Mutating an antibody against a cupin domain protein

The starting design was an antibody Fv lying along a helix near the C-terminus of its target, Cupin 2 conserved barrel domain-containing protein. The light chain (LC) covered the beginning of the helix and a neighbouring loop, while the heavy chain (HC) held the far end and the tail beyond it. All structures here, and every gain, loss or lack of change, are computational estimates rather than measurements.

Target: MHEPAADMPTVMDTPAATVQQQRDFGDATDFTGFSAERMQFSAGTDIAPLLEGLPDDTCQVPHWGYVLDGAIDVRYSDDTEEVDRAGDLFYWPPGHSVSVEEDSEIILFSPQAEHLAVFEHMASKMEDSDAPSP

Starting design: VH: EVQLVESGPGLVQPSQSLSITCTVSGFSLTNRGVHWVRQSPGKGLEWLGVIYRDDSKMYNAAFISRLSITKDNSKSQVFFKMNSLQPNDTAVYYCDRLQTDNDPRAYWGQGTLVTVSA VL: DVLMTQSPLSLPVSLGDQASISCRSSQTLDFFGGESKLEWYLQKPGQSPKLLIYKVSNRAYGVPDRFSGSGSGTDFTLKISRVEAEDLGVYYCFQSSLFPYTFGGGTKLEIK

Co-folded model of the target and the binder:
């Protein structure tokens, strides 16, 4: 799910401060220890090949974040899709894959151990070819 | 046959940089990543980082501020550079090709001893 | 970082004995329904480490069937059913399920 930060419901508006809040923005039950990550994607990046072998060939780690620049195309395991654009807050439930058409940049908050395990899985796909070594 | 061979300076002065060259044979750096590990009496075996076939890199966070790994695919060479060495960086440094899901074989170089004078 | 704790630190044996070495991780190595990326290495004096076992229980190429690995989650074991002289050295467990990759502190297998 995603939401432009400017469209978040106002919950406090005083001369000193304005607060906008979106409730029910993802579920962190069963997770401890979060990382904060800054990701930069070059135009044309598609991570789907690197997720092969995970359940539904998707990332199973929930993510919370914000699009700093560009746009992220998100595809979910239930075949739904969204485009998250600069200025959007987002939550990606388990079962997602991402690609970009243009250079993009995000801030991402993730369960740390689980996301490190996805990084290792993606790294193992980059480390090896499908053909046996000589 | 797959081989990895480390070539390093042996002795390094404190605060100086370490450069080690790993020369590989029997496989292409365009097909496999190369990892770096060191072994010291005080800390045992420590994984330092990796350079992947597409030039992507992952570093152990404990070393990321002073570690750089690069390669030249056409020369079958991987270059390890670590800045600001101290006496506790004295270790045997290995380059290795670790096992993967598609290839369960692992190959380690013979290692090169690097001594940082006290 | 995942701390890998090996036990015992030293294991004196007689040739022909069974040997058992424990490795415990500070957190689970099981993710996404897959096997833990837990490996065992043997380092003989003056040599680099050599892979014995990968993904907990799979023997590497050329490794005799007297070596077996088992475990899941945080608890892993290497067994040698009949120790031979060529098996002497230091055994390390190694995890590659999570960055940074980490090694155990080693277990020295030596003759009584």
């Amino acid at each position: 799910m995603h939401e432009p930060a400017a469209d978040m419901p106002t919950v406090m508006d005083t001369p000193a401060a304005t607060v906008q809040q979106q409730r029910d923005f993802g579920d962190a039950t069963d997770f401890t220890g979060f990382s904060a990550e800054r990701m930069q994607f070059s135009a044309g990046t598609d991570i789907a090949p690197l997720l092969e072998g995970l359940p539904d060939d998707t990332c199973q780690v929930p993510h919370w974040g914000y699009v700093l620049d560009g746009a992220i195309d998100v595809r979910y395991s239930d075949d739904t899709e969204e485009v998250d654009r600069a200025g959007d807050l987002f939550y990606w439930p388990p079962g997602h894959s991402v690609s970009v058409e243009e250079d993009s940049e995000i801030i991402l908050f993730s369960p740390q151990a689980e996301h490190l395990a996805v990084f290792e899985h993606m790294a193992s796909k980059m480390e090896d070819s499908d053909a046996p070594s000589p | 046959e797959v081989q990895l061979v480390e070539s390093g300076p042996g002795l390094v002065q404190p605060s100086q940089s370490l450069s080690i060259t790993c020369t590989v044979s029997g496989f292409s750096l365009t097909n496999r990543g190369v990892h770096w590990v060191r072994q010291s009496p005080g800390k045992g075996l420590e994984w330092l980082g990796v350079i992947y076939r597409d030039d992507s890199k992952m570093y152990n966070a404990a070393f990321i501020s002073r570690l750089s790994i690069t390669k030249d695919n056409s020369k079958s060479q991987v270059f390890f550079k670590m800045n600001s060495l101290q006496p506790n960086d004295t270790a045997v440094y290995y380059c290795d090709r670790l096992q993967t899901d598609n290839d369960p074989r692992a190959y380690w170089g013979q290692g090169t001893l690097v001594t940082v004078s006290a | 970082d995942v701390l890998m704790t090996q036990s015992p630190l030293s294991l004196p044996v007689s040739l022909g004995d069974q040997a058992s070495i424990s490795c415990r991780s500070s957190q689970t190595l099981d993710f996404f329904g897959g096997e833990s990326k837990l490996e065992w290495y043997l380092q003989k004096p003056g040599q680099s480490p050599k892979l014995l076992i990968y993904k907990v229980s799979n023997r590497a190429y050329g490794v005799p069937d007297r070596f077996s690995g088992s475990g899941s989650g945080t608890d892993f074991t290497l067994k040698i059913s009949r120790v031979e002289a060529e098996d002497l050295g230091v055994y390390y467990c190694f995890q590659s399920s999570l960055f940074p990759y980490t090694f155990g502190g080693g277990t020295k297998l030596e003759i009584k």

Numbering runs sequentially along each chain rather than by an antibody scheme, and residues without an HC or LC label belong to the target. Two target glutamates drew most of the polar contacts, E120 from the LC and E127 from the HC, with aromatic and aliphatic side chains resting on the surface around them. Each step mutated the reference, meaning the best design so far, and was judged against it.

The first step, HC Y52D, replaced a CDR-H2 tyrosine that lay against A123, M126 and E127. The variant was a far poorer predicted binder. It could not be placed reliably on the target, so its contacts are unknown, but aspartate probably gave up the ring's broad packing while bringing a negative charge close to E127.

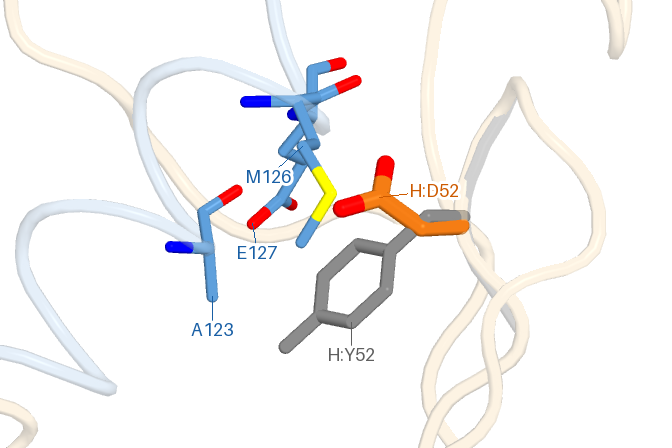
HC Y52D overlaid on the reference pose, with the old side chain in gray, the new one in orange, and target residues A123, M126 and E127 in blue. These views use one predicted model apiece and draw its polar contacts as dashes; only those that persist from model to model count as bonds in the text.

HC G33L put a branched side chain on a CDR-H1 glycine that only grazed E127. The modelled interaction got much weaker, and no dependable pose emerged. Leucine may have needed more room than there was between this loop and the end of the helix.

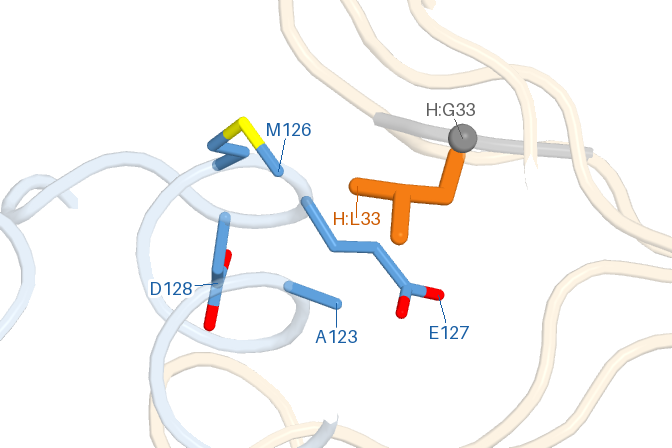
HC G33L overlaid on the reference pose near A123, M126, E127 and D128.

In CDR-L1, LC K37R changed the lysine that rested on E120 and formed a salt bridge with it. This design was predicted to bind far worse, and its position on the target was uncertain. Since arginine keeps the positive charge, the site seems to depend on lysine's reach or its compact tip as well.

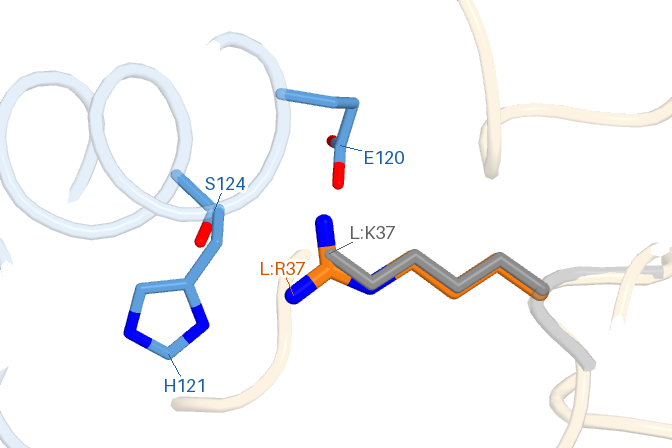
LC K37R overlaid on the reference pose beside E120, H121 and S124.

HC Y52W returned to the tyrosine over A123, M126 and E127, this time with a larger aromatic. The result was a much poorer predicted binder without a trustworthy pose. Together with the aspartate result, this suggests that the spot suited the size and shape of tyrosine, and that aromatic character alone was not enough.

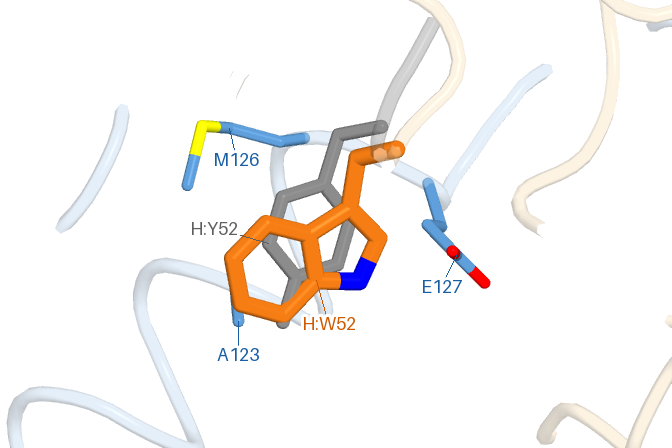
HC Y52W with target residues A123, M126 and E127.

Next came LC F99S, at a CDR-L3 phenylalanine that sat on F119, E120 and A123. The modelled interaction weakened sharply. There was no reliable complex to inspect, but a small polar serine would presumably leave this largely hydrophobic patch uncovered.

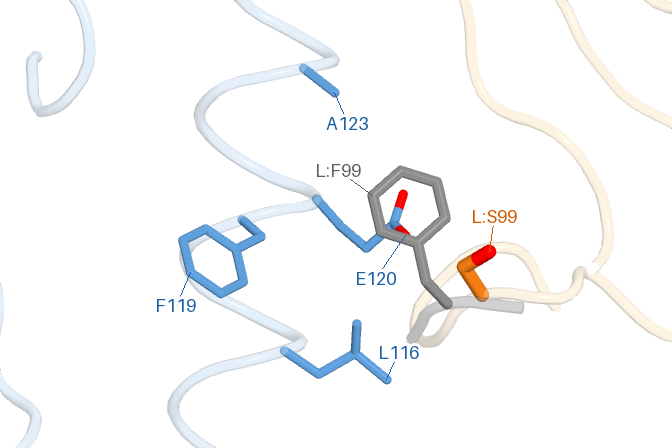
LC F99S with target residues L116, F119, E120 and A123.

In the same loop, LC S97H replaced a serine in faint contact with A117 and E120. The variant was predicted to bind much worse and found no convincing placement. Histidine may have crowded the helix near E120, since a residue that touches little can still occupy a tight space.

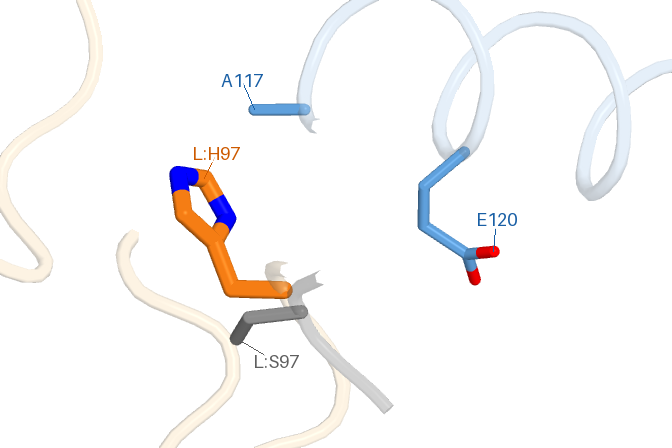
LC S97H with target residues A117 and E120.

LC L98F exchanged the leucine lying on L116 and A117 for an aromatic ring. It was a poorer predicted binder, though the loss was smaller than in the earlier steps. Its pose was also uncertain. Phenylalanine kept the hydrophobic character but perhaps fitted the helix surface less neatly.

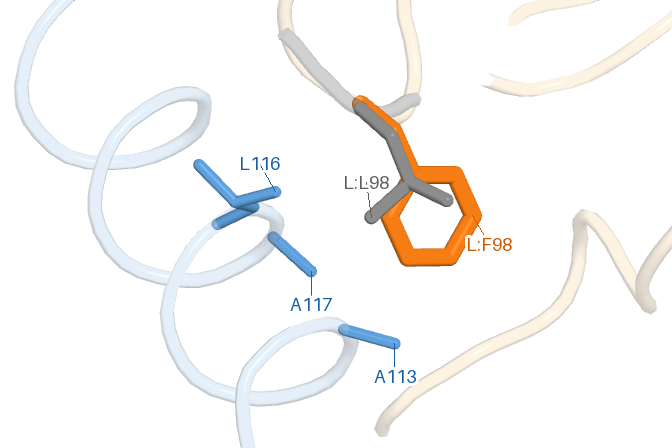
LC L98F with target residues A113, L116 and A117.

LC F32V altered a CDR-L1 phenylalanine that spanned two parts of the target, touching loop residues L54, P55, Q60 and V61 and helix residues A117 and V118. The modelled interaction got far weaker, with no well-defined pose. Valine is hydrophobic too, but was probably too short to bridge loop and helix.

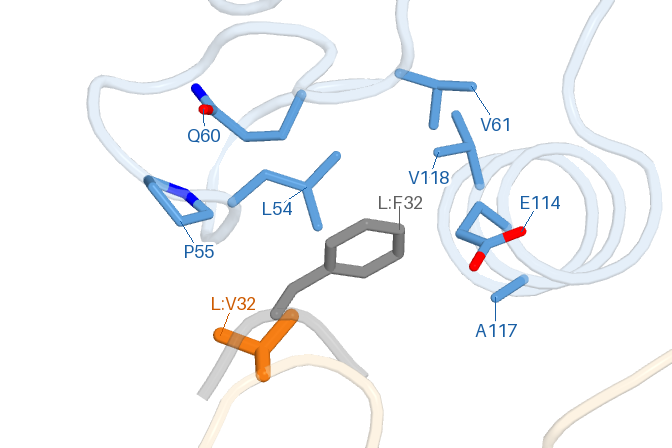
LC F32V overlaid on the reference pose among L54, P55, Q60, V61, A117 and V118.

HC N31H changed a CDR-H1 asparagine that brushed E127 and S129. Predicted binding stayed about the same, so the starting design remained the reference. The histidine made similarly light contact with E127, D128 and S129, which suggests that neither side chain contributed much.

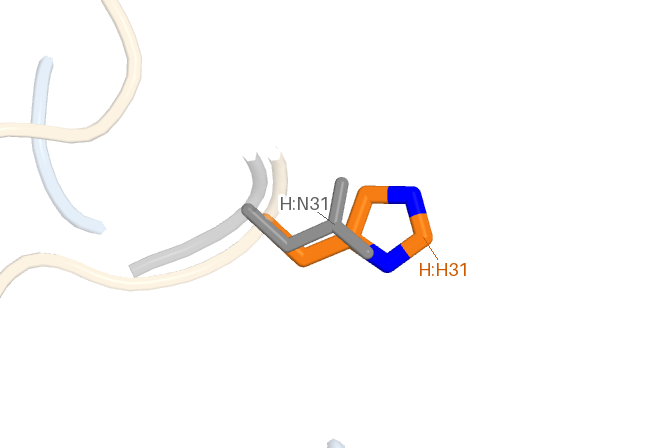
HC N31H, with no target residue close enough to be drawn.

HC G33A added a single methyl group to the glycine at the edge of E127. This was a better predicted binder and became the reference. The alanine packed against E127, and the two backbones formed a hydrogen bond. Nearby, HC N31 gained a backbone-to-backbone bond with S129, HC R53 traded its earlier hydrogen bond to the M126 backbone for one made by its own backbone, and HC D54 settled against M126. LC F99 lost its contact with F119. A methyl group may have filled a small gap and steadied the loop where leucine had been too large.

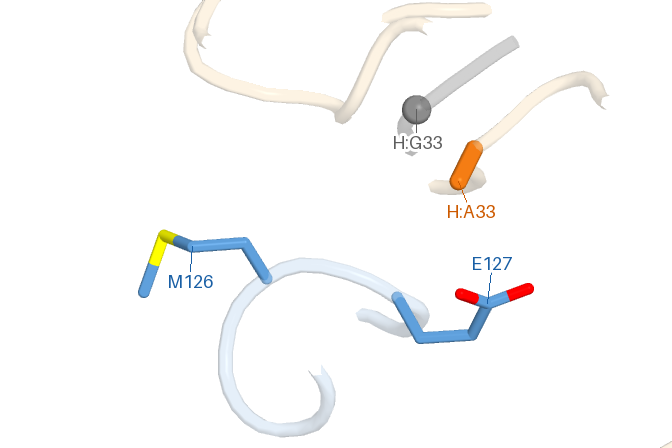
HC G33A with target residues M126 and E127.

With HC A33 in place, LC S97H was tried again at the serine that skimmed A117 and E120. Once more the design was predicted to bind far worse and could not be placed with confidence. The HC mutation apparently did nothing to make room for histidine here.

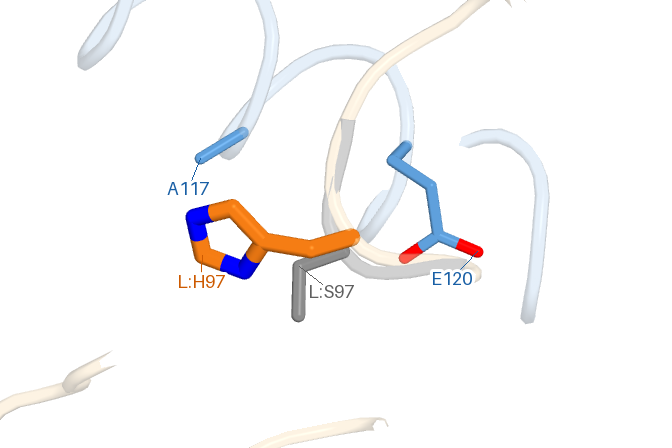
LC S97H overlaid on the pose of the HC A33 reference, beside A117 and E120.

LC L98R put a long, charged side chain in place of the leucine on L116 and A117. The modelled interaction became much weaker, and the pose was unresolved. A charge likely suited this nonpolar patch even less than phenylalanine's extra bulk had.

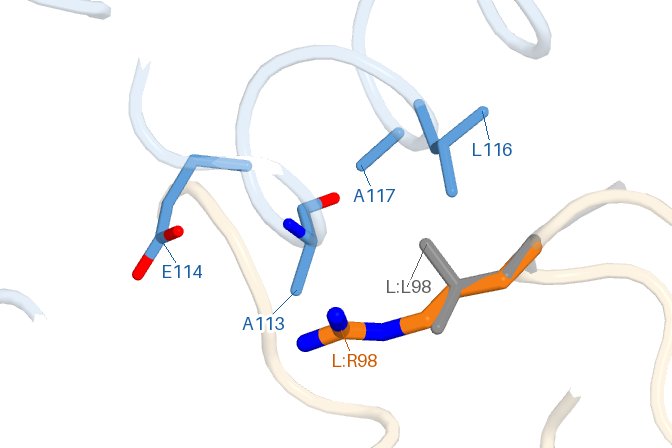
LC L98R overlaid on the reference pose near A113, E114, L116 and A117.

HC D54E lengthened the CDR-H2 aspartate that had come to rest on M126. Predicted binding was essentially unchanged, and the mutation was not kept. Glutamate only grazed M126, so that packing contact was probably a minor one.

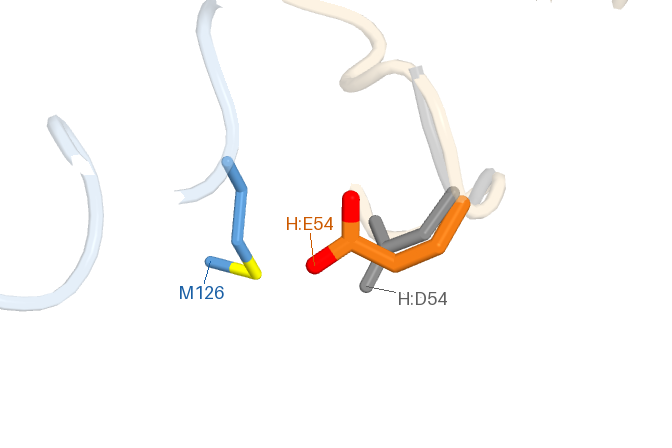
HC D54E with target residue M126.

LC Y101L replaced a CDR-L3 tyrosine that both leaned on E120 and hydrogen bonded to it. The variant was a far poorer predicted binder and lacked a credible pose. Leucine has no hydroxyl to offer a carboxylate, and alongside LC K37R this points to E120 needing precisely placed polar partners.

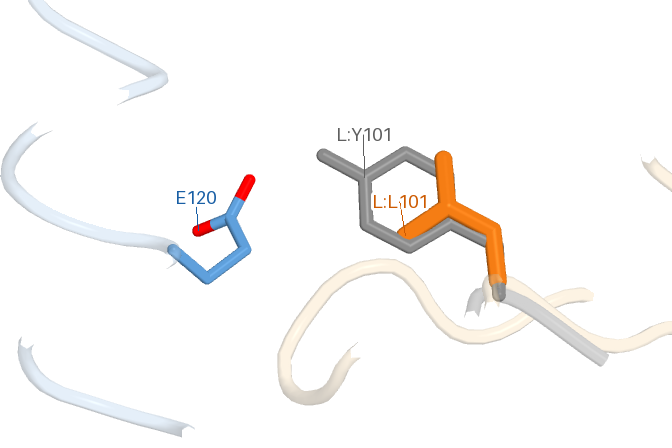
LC Y101L with target residue E120.

LC G34L gave a side chain to a CDR-L1 glycine that had no consistent contact with the target. The modelled interaction got stronger, and the mutation joined HC G33A in the reference. The leucine made only glancing contact with G53, L54 and H121. It may have extended the hydrophobic patch beside LC F32 or restrained the loop, but such light contacts do not fully explain the gain.

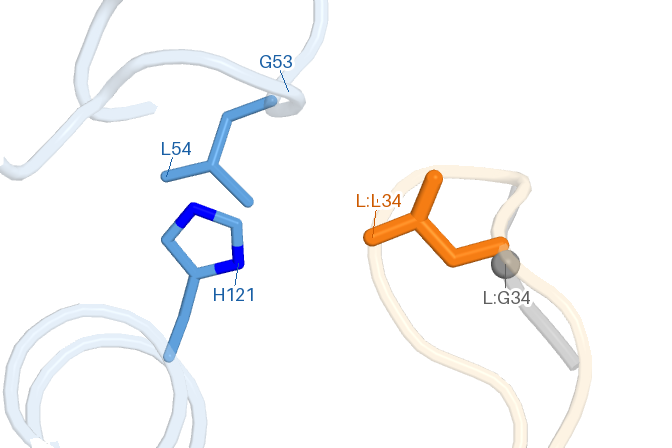
LC G34L with target residues G53, L54 and H121.

LC F31Y added a hydroxyl to the CDR-L1 ring lying over A113, E114 and A117. The design was predicted to bind better and became the new reference. Tyrosine touched the same three residues, while elsewhere HC R53 gained packing against E127, LC L98 reached A113, and LC F99 recovered F119. The hydroxyl showed no hydrogen bond to the target, so the benefit may have come from a small shift in how the whole Fv sat.

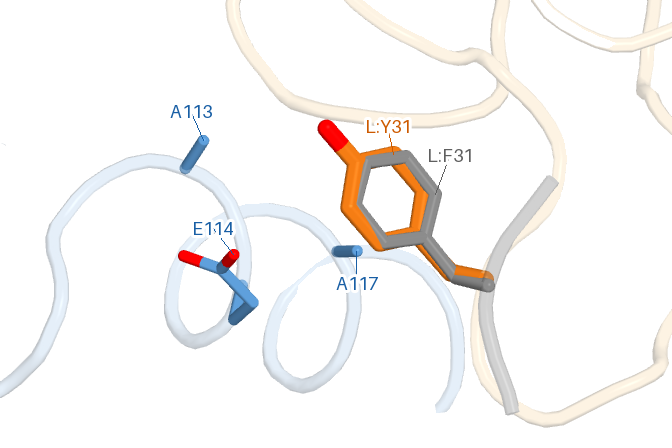
LC F31Y with target residues A113, E114 and A117.

LC F99Y made the same chemical change to the phenylalanine on F119, E120 and A123. Here the modelled interaction got far weaker, and the reference stood. The tyrosine kept no stable contact with the target. Across the interface, HC H35 and HC R53 both lost packing against E127, and HC R53 swapped its backbone-to-backbone bond with M126 for another hydrogen bond to that backbone. The hydroxyl probably could not be accommodated in a snug nonpolar site, and so displaced the ring.

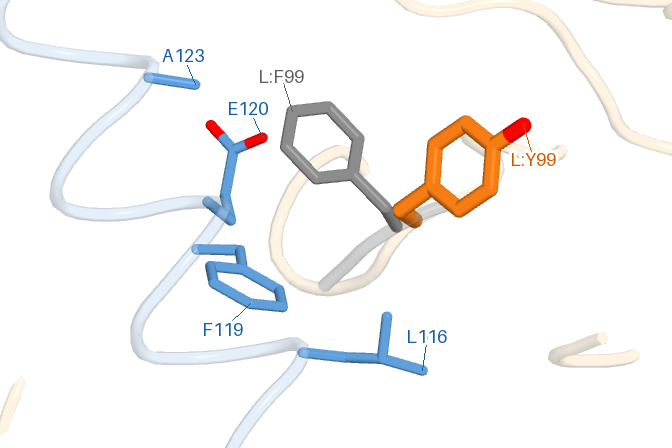
LC F99Y with target residues L116, F119, E120 and A123.

The best design carried HC G33A, LC G34L and LC F31Y. It was a far better predicted binder than the starting design, although its modelled interface was only moderately confident.

Final design: VH: EVQLVESGPGLVQPSQSLSITCTVSGFSLTNRAVHWVRQSPGKGLEWLGVIYRDDSKMYNAAFISRLSITKDNSKSQVFFKMNSLQPNDTAVYYCDRLQTDNDPRAYWGQGTLVTVSA VL: DVLMTQSPLSLPVSLGDQASISCRSSQTLDYFGLESKLEWYLQKPGQSPKLLIYKVSNRAYGVPDRFSGSGSGTDFTLKISRVEAEDLGVYYCFQSSLFPYTFGGGTKLEIK

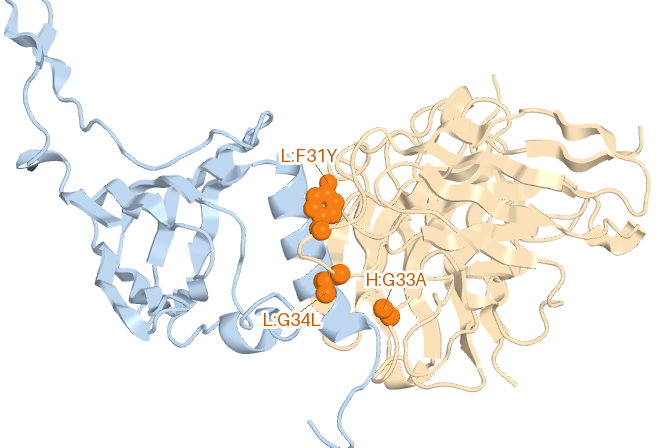
The final complex, with the target in pale blue, the antibody in pale orange, and the side chains of HC A33, LC Y31 and LC L34 as orange spheres.

For this target, the predictions favor closely fitted nonpolar side chains along the helix: phenylalanine at LC 32 to bridge helix and loop, leucine at LC 98 over L116 and A117, and phenylalanine at LC 99 over F119 and A123. Tyrosine was preferred at HC 52, against A123, M126 and E127, and at LC 31, by the start of the helix. The two glutamates call for polar partners, with LC K37 and LC Y101 holding E120, and HC H35 and the backbone of a small alanine at HC 33 holding E127. At the rim, leucine was favored over glycine at LC 34, while HC 31 and HC 54 each tolerated the one substitution tried.

The predictions argue against bulk at HC 33 or LC 97, a charge or a ring at LC 98, a hydroxyl at LC 99, and smaller replacements for the central aromatics. Even conservative swaps such as LC K37R and HC Y52W were costly in the models, which favored leaving the core contacts intact and making modest additions beside them.